The target is an Archease domain-containing protein from Archaea.

Target sequence: MASWSILPTTADVGFLAEGKDIVELFKMSSLALQSIRYGLTPENPMPWAEGENISFSISKTDREDRDLVAWLEEVNWLSESGSSIMRITDVSISDDQILSEGVRFEIGEIDPVIEIKAVTHHELEIGMKESEEGSNTVYWAKVILDV

Starting minibinder sequence: MTIPELKAEVDRLNRRIRRAAKELRRRGISSERLERLYREWRAVRVEVSEATAEGAKNPSDKAAQQVLLLLQASVRAATKYLREIAEAMAQ

The predicted pose of the binder on its target:
Amino acid sequence: MASWSILPTTADVGFLAEGKDIVELFKMSSLALQSIRYGLTPENPMPWAEGENISFSISKTDREDRDLVAWLEEVNWLSESGSSIMRITDVSISDDQILSEGVRFEIGEIDPVIEIKAVTHHELEIGMKESEEGSNTVYWAKVILDV
Amino acid sequence: MTIPELKAEVDRLNRRIRRAAKELRRRGISSERLERLYREWRAVRVEVSEATAEGAKNPSDKAAQQVLLLLQASVRAATKYLREIAEAMAQ
């Protein structure tokens, strides 16, 4: 089950994201990051729209946590520099790269509420757990942002 | 330069890069060289973040030296990228 929430911190901004596999976790983390930029929440969600197709890739390493941070840094950069929002639709992970595809669109009527300077390794956690029912694996990530 | 001084310089350069990147997109300017320099700059930023977190978790002289070297590399990569952006905009 895919979800995300704001971490309850007093000094830092961050999120917890969950997904059924690593690909869904990446997509949910991207949604969380971009939602935070615009002050949106799961209860006041991203107003998706149509847009242009995009793709990008990053080099894969032997560490999933490092890969997630590097990937989110690219999402942050591309969305901020383009003054746009990216709905990531597909993530393909190979031995040497992480290829992502999606749709980029502009939200002309919503302004960013914060600037995300960086995605950090500070207290970075990524893991797996069993679902509440015990029948499925849930992938999760806890990410702190530098604002 | 000390680590705090280098961090401040990197922050300043990164802010300039973010502003310049928005202008590049607005003007539709792109090239293979700009893309390569962006990737080099981004890669060093990720390394700085990782080394900083590791050094905070396990302090040592070696950890501090690694952060110092990576911050110096970040200054060089950012400076090179900004120079290339300025040249591209001048054309």

All structures and binding outcomes here are computational predictions, and none has been measured.

## Step 1: Arg42 to His

With binder Arg42 swapped to His, predicted binding holds about steady versus the baseline, meaning the best design so far. On helix 2, Arg42 forms a salt bridge with target Glu74, whereas His rests against target Ala70 and Glu73. Binder Arg39 picks up Glu74, which may offset the loss. The starting design remains the baseline.

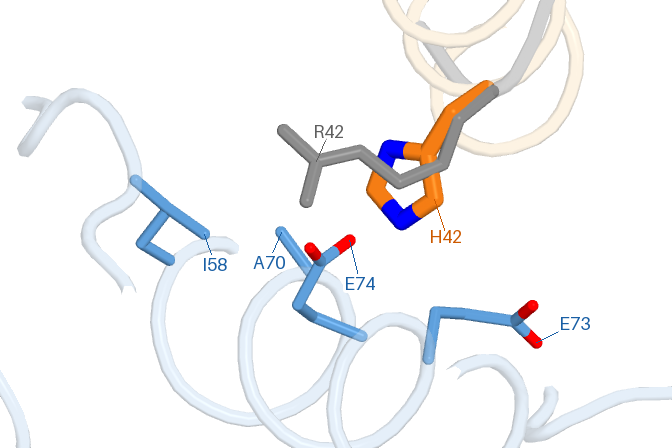
Arg42 to His near target Ala70, Glu73 and Glu74, with the old side chain gray, the new one orange and target residues blue. Dashes in these pictures mark polar contacts in a single prediction; some don't hold up in repeat predictions, and the text doesn't count them.

## Step 2: Arg18 to Lys

Swapping Arg18 to Lys gives a binder predicted to be on par with the baseline. This helix 1 position keeps its packing against target Glu80 and its salt bridge to Glu115, and adds a bridge to Glu80. Either positive side chain seems to suit this acidic patch, and Arg18 stays.

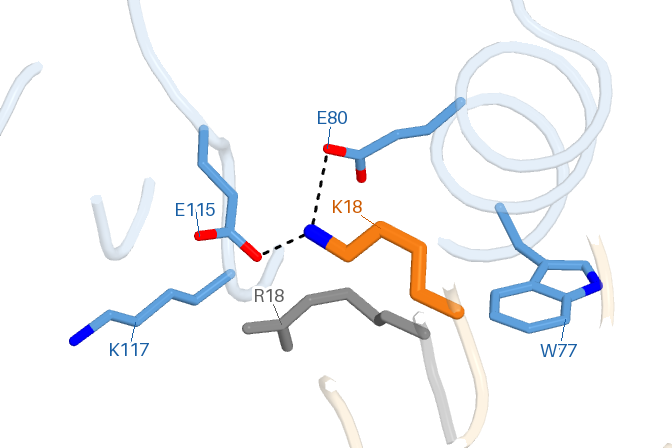
Arg18 to Lys beside target Trp77, Glu80, Glu115 and Lys117.

## Step 3: Glu50 to Leu

Glu50 to Leu is predicted to be highly beneficial for binding. Glu50, on helix 2, forms salt bridges with target Arg63 and Arg66 and lies against Arg66 and His121. Leu gives up both bridges but keeps the packing. A nonpolar side chain may fit against the arginine's carbon chain and the histidine ring without the cost of stripping water from a charge. Leu50 enters the baseline.

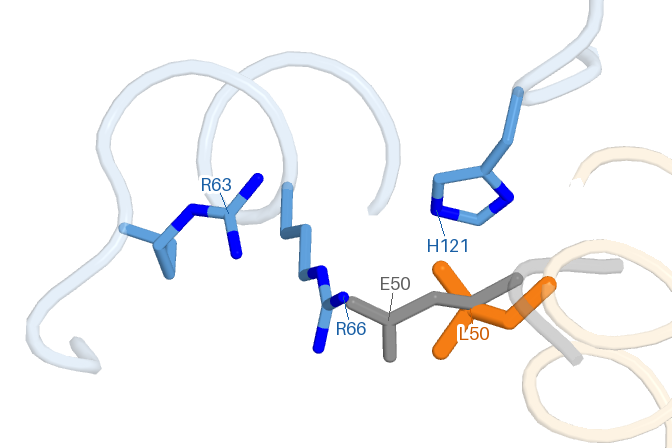
Glu50 to Leu among target Arg63, Arg66 and His121.

## Step 4: Leu50 to His

Next to the baseline, the Leu50 to His variant is expected to bind far worse. His still touches target Arg66 and His121, and adds a hydrogen bond to Arg66. Elsewhere, binder Ser49 loses a hydrogen bond to target His121, and binder Asp11 loses its salt bridge to target Lys117. The polar ring may seat less well than Leu, which stays.

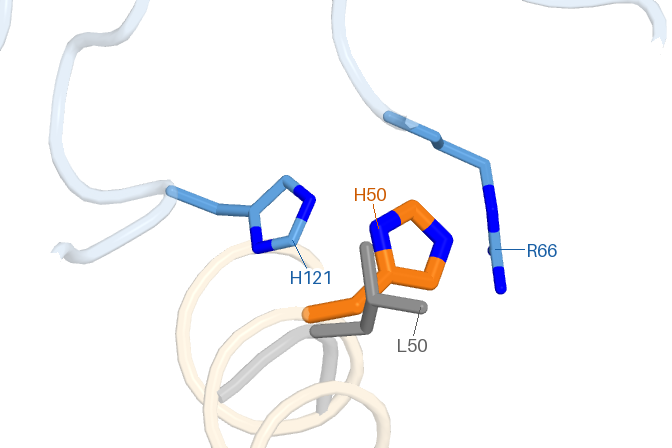
Leu50 to His beside target Arg66 and His121.

## Step 5: Tyr38 to Arg

The computed effect of Tyr38 to Arg on binding is an improvement. Both side chains reach from helix 2 to lie against target Trp77, but Arg turns a hydrogen bond with target Glu74 into a salt bridge. A long, positive side chain plausibly serves both the ring and the acid. Arg38 is carried forward.

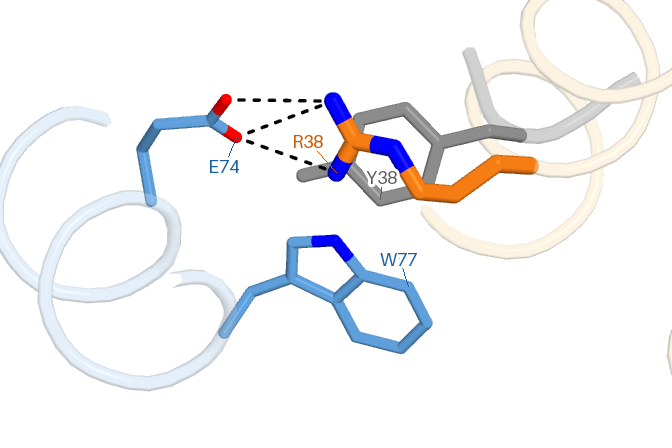
Tyr38 to Arg beside target Glu74 and Trp77.

## Step 6: Arg38 to Leu, Ser49 to Tyr

After Arg38 to Leu and Ser49 to Tyr, predicted affinity is sharply reduced. The binder sits differently, and position 38 leaves target Glu74 and Trp77 without finding a stable partner. Where Ser49 hydrogen-bonds to target His121, the bulky Tyr instead meets target Ile6, Ile36, Gly39, Ile114 and the Leu40 backbone. Either swap could drive the move, and neither is kept.

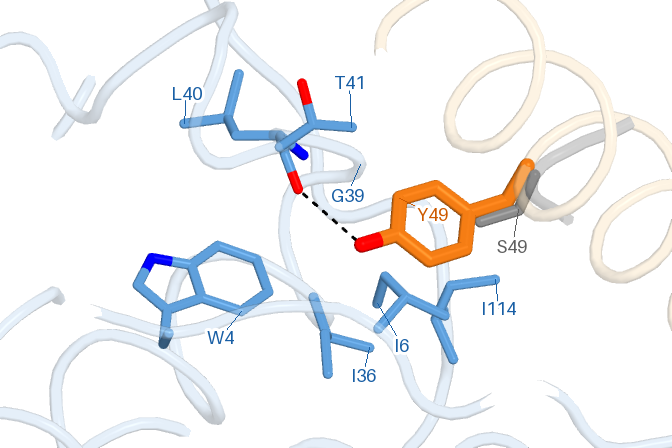
Ser49 to Tyr near target Ile6, Ile36, Leu40 and Ile114, with the old binder overlaid on the new pose.

## Step 7: Asp11 to Tyr, Arg45 to Met

With Asp11 to Tyr and Arg45 to Met, modelled binding deteriorates greatly. In the baseline, Asp11 pairs with target Lys117, while Arg45 pairs with target Glu73 and hydrogen-bonds to the Lys117 backbone. Removing both charges may undo these links, but the variant cannot be placed reliably, so its contacts are unknown. Both swaps are dropped.

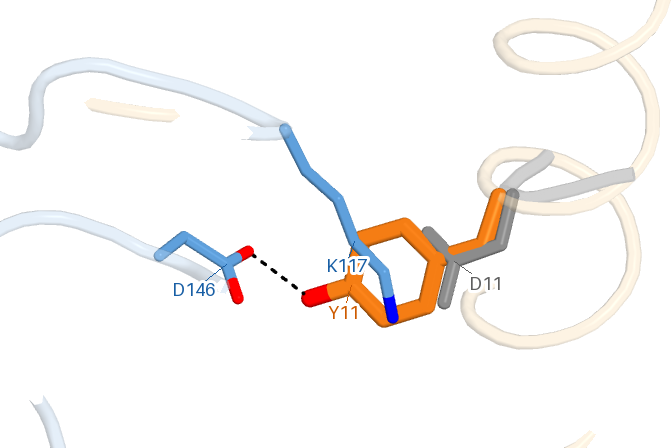
Asp11 to Tyr with target Lys117 and Asp146.

## Step 8: Lys22 to Arg, Arg38 to Gln

Lys22 to Arg with Arg38 to Gln gives a binder predicted to be much looser than the baseline. On helix 1, Arg22 keeps contact with target Ser81 and forms a salt bridge with Glu80. Gln38 still touches target Trp77 but loses the bridge to Glu74. That loss is a plausible cause, though this step cannot separate the swaps. The baseline stands.

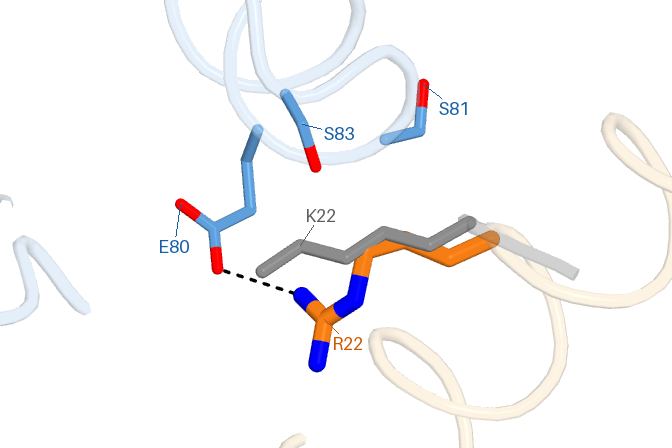
Lys22 to Arg near target Glu80, Ser81 and Ser83.

## Step 9: Asp11 to Pro

Asp11 to Pro is expected to be strongly detrimental to binding. The salt bridge to target Lys117 disappears with no lasting contact in its place, and binder Lys22 comes away from target Glu80. Proline lacks the backbone hydrogen that helices use for bonding, so it may also distort helix 1. Asp11 stays.

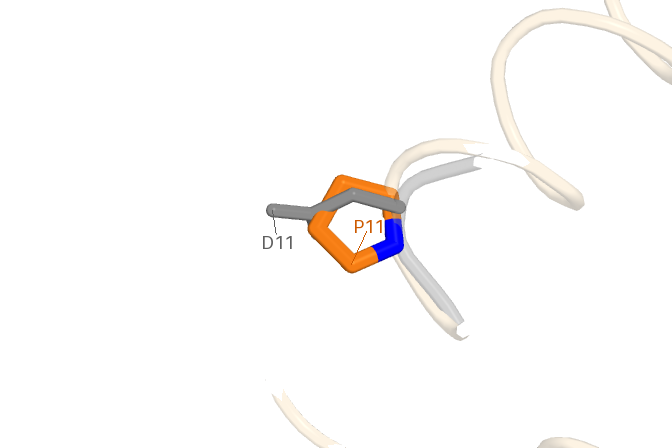
Asp11 to Pro, with the old binder overlaid on the new pose and no target residue near enough to draw.

## Step 10: Arg42 to Gln, Arg45 to Lys

Next to the baseline, the variant with Arg42 to Gln and Arg45 to Lys is predicted to bind better. Gln42 gives up the salt bridge to target Glu74 and only grazes Glu73, Glu74 and Trp77. Lys45 preserves the links to target Glu73 and the Lys117 backbone. These contacts do not explain the gain, and neither swap can be credited alone. Both join the baseline.

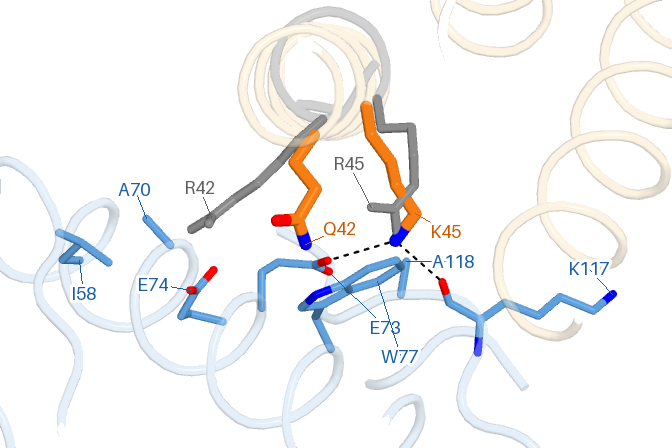
Arg42 to Gln and Arg45 to Lys near target Glu73, Glu74, Trp77 and Lys117.

## Step 11: Ile17 to Trp, Val46 to Tyr

The computed effect of Ile17 to Trp and Val46 to Tyr is a large reduction in binding. Position 17 extends its reach from target Trp77 to Glu80 and Ser81. Tyr46 presses on target Ala70 and His121, where Val only brushes Glu73 and His121. However, binder Ala21 loses target Trp77, and binder Lys22 loses its packing against Glu80 and Ser81, suggesting that the added bulk displaces neighbours. Neither swap is kept.

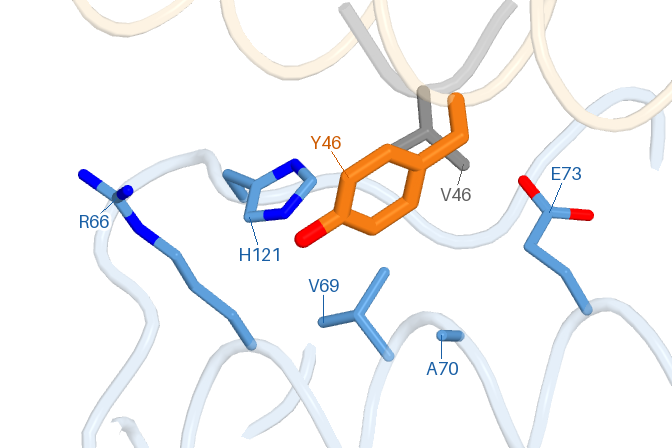
Val46 to Tyr among target Arg66, Ala70, Glu73 and His121.

## Step 12: Arg25 to Phe, Glu47 to Asp

After Arg25 to Phe and Glu47 to Asp, predicted affinity is improved. Arg25, on helix 1, pairs with target Glu52 but sits near the positive target Arg104. Phe sheds both the attraction and the likely repulsion, and lies against target Ser81 and Gly82. Asp47 forms a salt bridge with target Arg66, where Glu had no consistent partner, and binder Ala43 and Val46 also gain contact with Arg66. Either swap may be responsible, and both are carried forward.

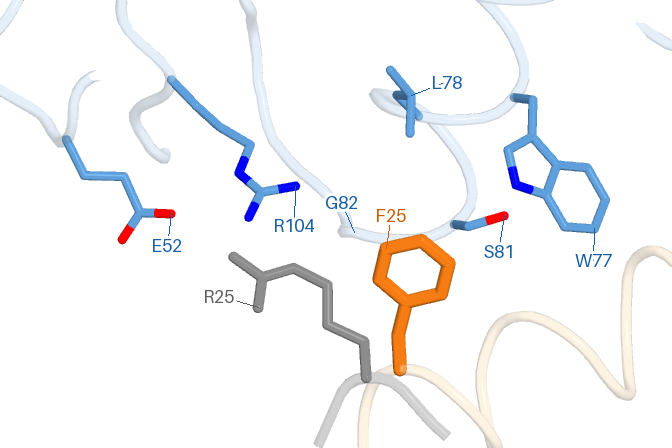
Arg25 to Phe near target Glu52, Ser81, Gly82 and Arg104.

## Step 13: Lys22 to Arg

With Lys22 to Arg alone, modelled binding holds roughly steady. Both side chains form a salt bridge with target Glu80, and Lys22 stays. This points to Gln38 as the trouble in step 8, although the baseline has since changed.

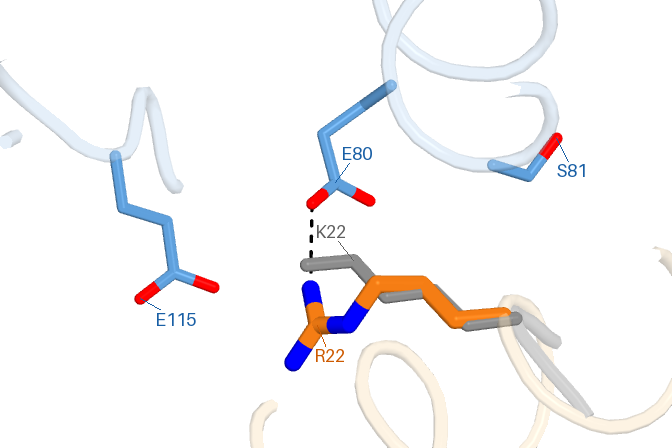
Lys22 to Arg near target Glu80, Ser81 and Glu115.

## Step 14: Ala53 to Ser

Ala53 to Ser gives a binder expected to be about as tight as the baseline. This helix 2 position still touches target His121, and Ser adds a hydrogen bond to its backbone. The bond may merely repay the cost of taking the hydroxyl out of water. Ala53 stays.

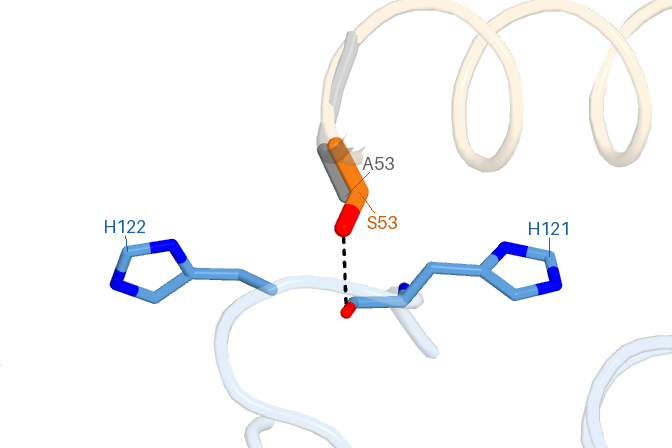
Ala53 to Ser beside target His121 and His122.

## Step 15: Leu50 to Asn

Leu50 to Asn is predicted to be detrimental to binding. Asn hydrogen-bonds to target His121 and His122 but loses Leu's packing against Arg63 and Arg66. As with Glu and His here, polar bonds seem a poor substitute for nonpolar fit. Leu50 stays.

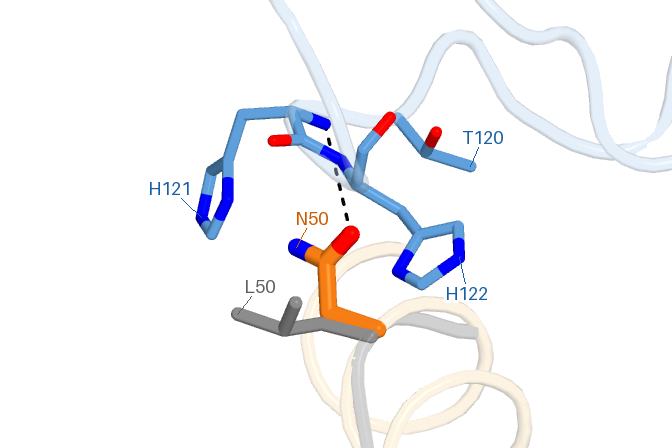
Leu50 to Asn near target Thr120, His121 and His122, with the old binder overlaid on the new pose.

## Step 16: Gln42 to Trp, Lys45 to Tyr

The variant with Gln42 to Trp and Lys45 to Tyr is computed to bind far worse than the baseline. Gln42's contact with target Trp77 is lost, as are Lys45's links to target Glu73 and Lys117. The binder shifts, and neither new ring finds a lasting partner. Added bulk, lost charge or both may be responsible, and the swaps are dropped.

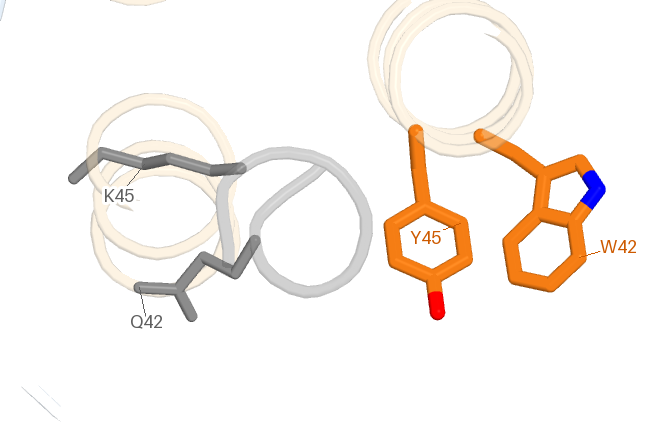
Gln42 to Trp and Lys45 to Tyr, with the old binder overlaid on the new pose and no target residue near enough to draw.

## What the predictions favor

The best design is the baseline from step 12, carrying Phe25, Arg38, Gln42, Lys45, Asp47 and Leu50. It is predicted to bind far better than the start, with a confidently modelled interface.

Final sequence: MTIPELKAEVDRLNRRIRRAAKELFRRGISSERLERLRREWQAVKVDVSLATAEGAKNPSDKAAQQVLLLLQASVRAATKYLREIAEAMAQ

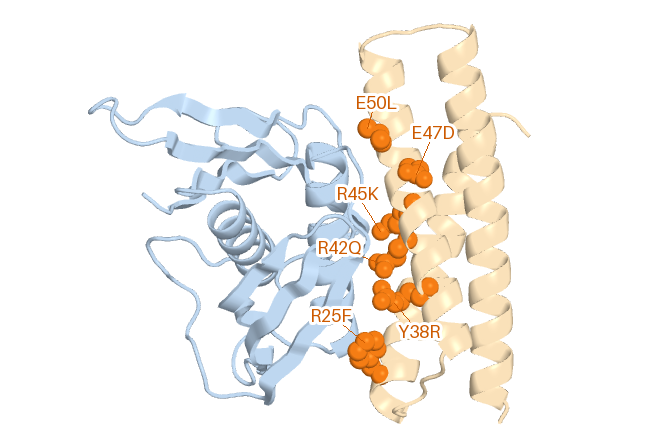
The final complex, with the target pale blue, the binder pale orange and side chains that differ from the start as orange spheres.

The predictions favor a binder that surrounds target Trp77, here with Ile17, Ala21, Arg38, Trp41, Gln42 and Tyr81, and sets a nonpolar Leu50 against target Arg63, Arg66 and His121. Small side chains at binder positions 49 and 53 complete the contact with His121.

They also favor positive side chains facing the target's acids: Arg38 for Glu74, Lys45 for Glu73, and Arg or Lys at 18 and 22 for Glu115 and Glu80. Phe25 with Asp47, and Gln42 with Lys45, are supported only as pairs.

The predictions argue against polar replacements for Leu50 and proline at binder position 11. Less certainly, because the swaps come in pairs, they disfavor removing the positive charge at 38 or 45 and placing large aromatic rings at 11, 17, 42, 45, 46 or 49.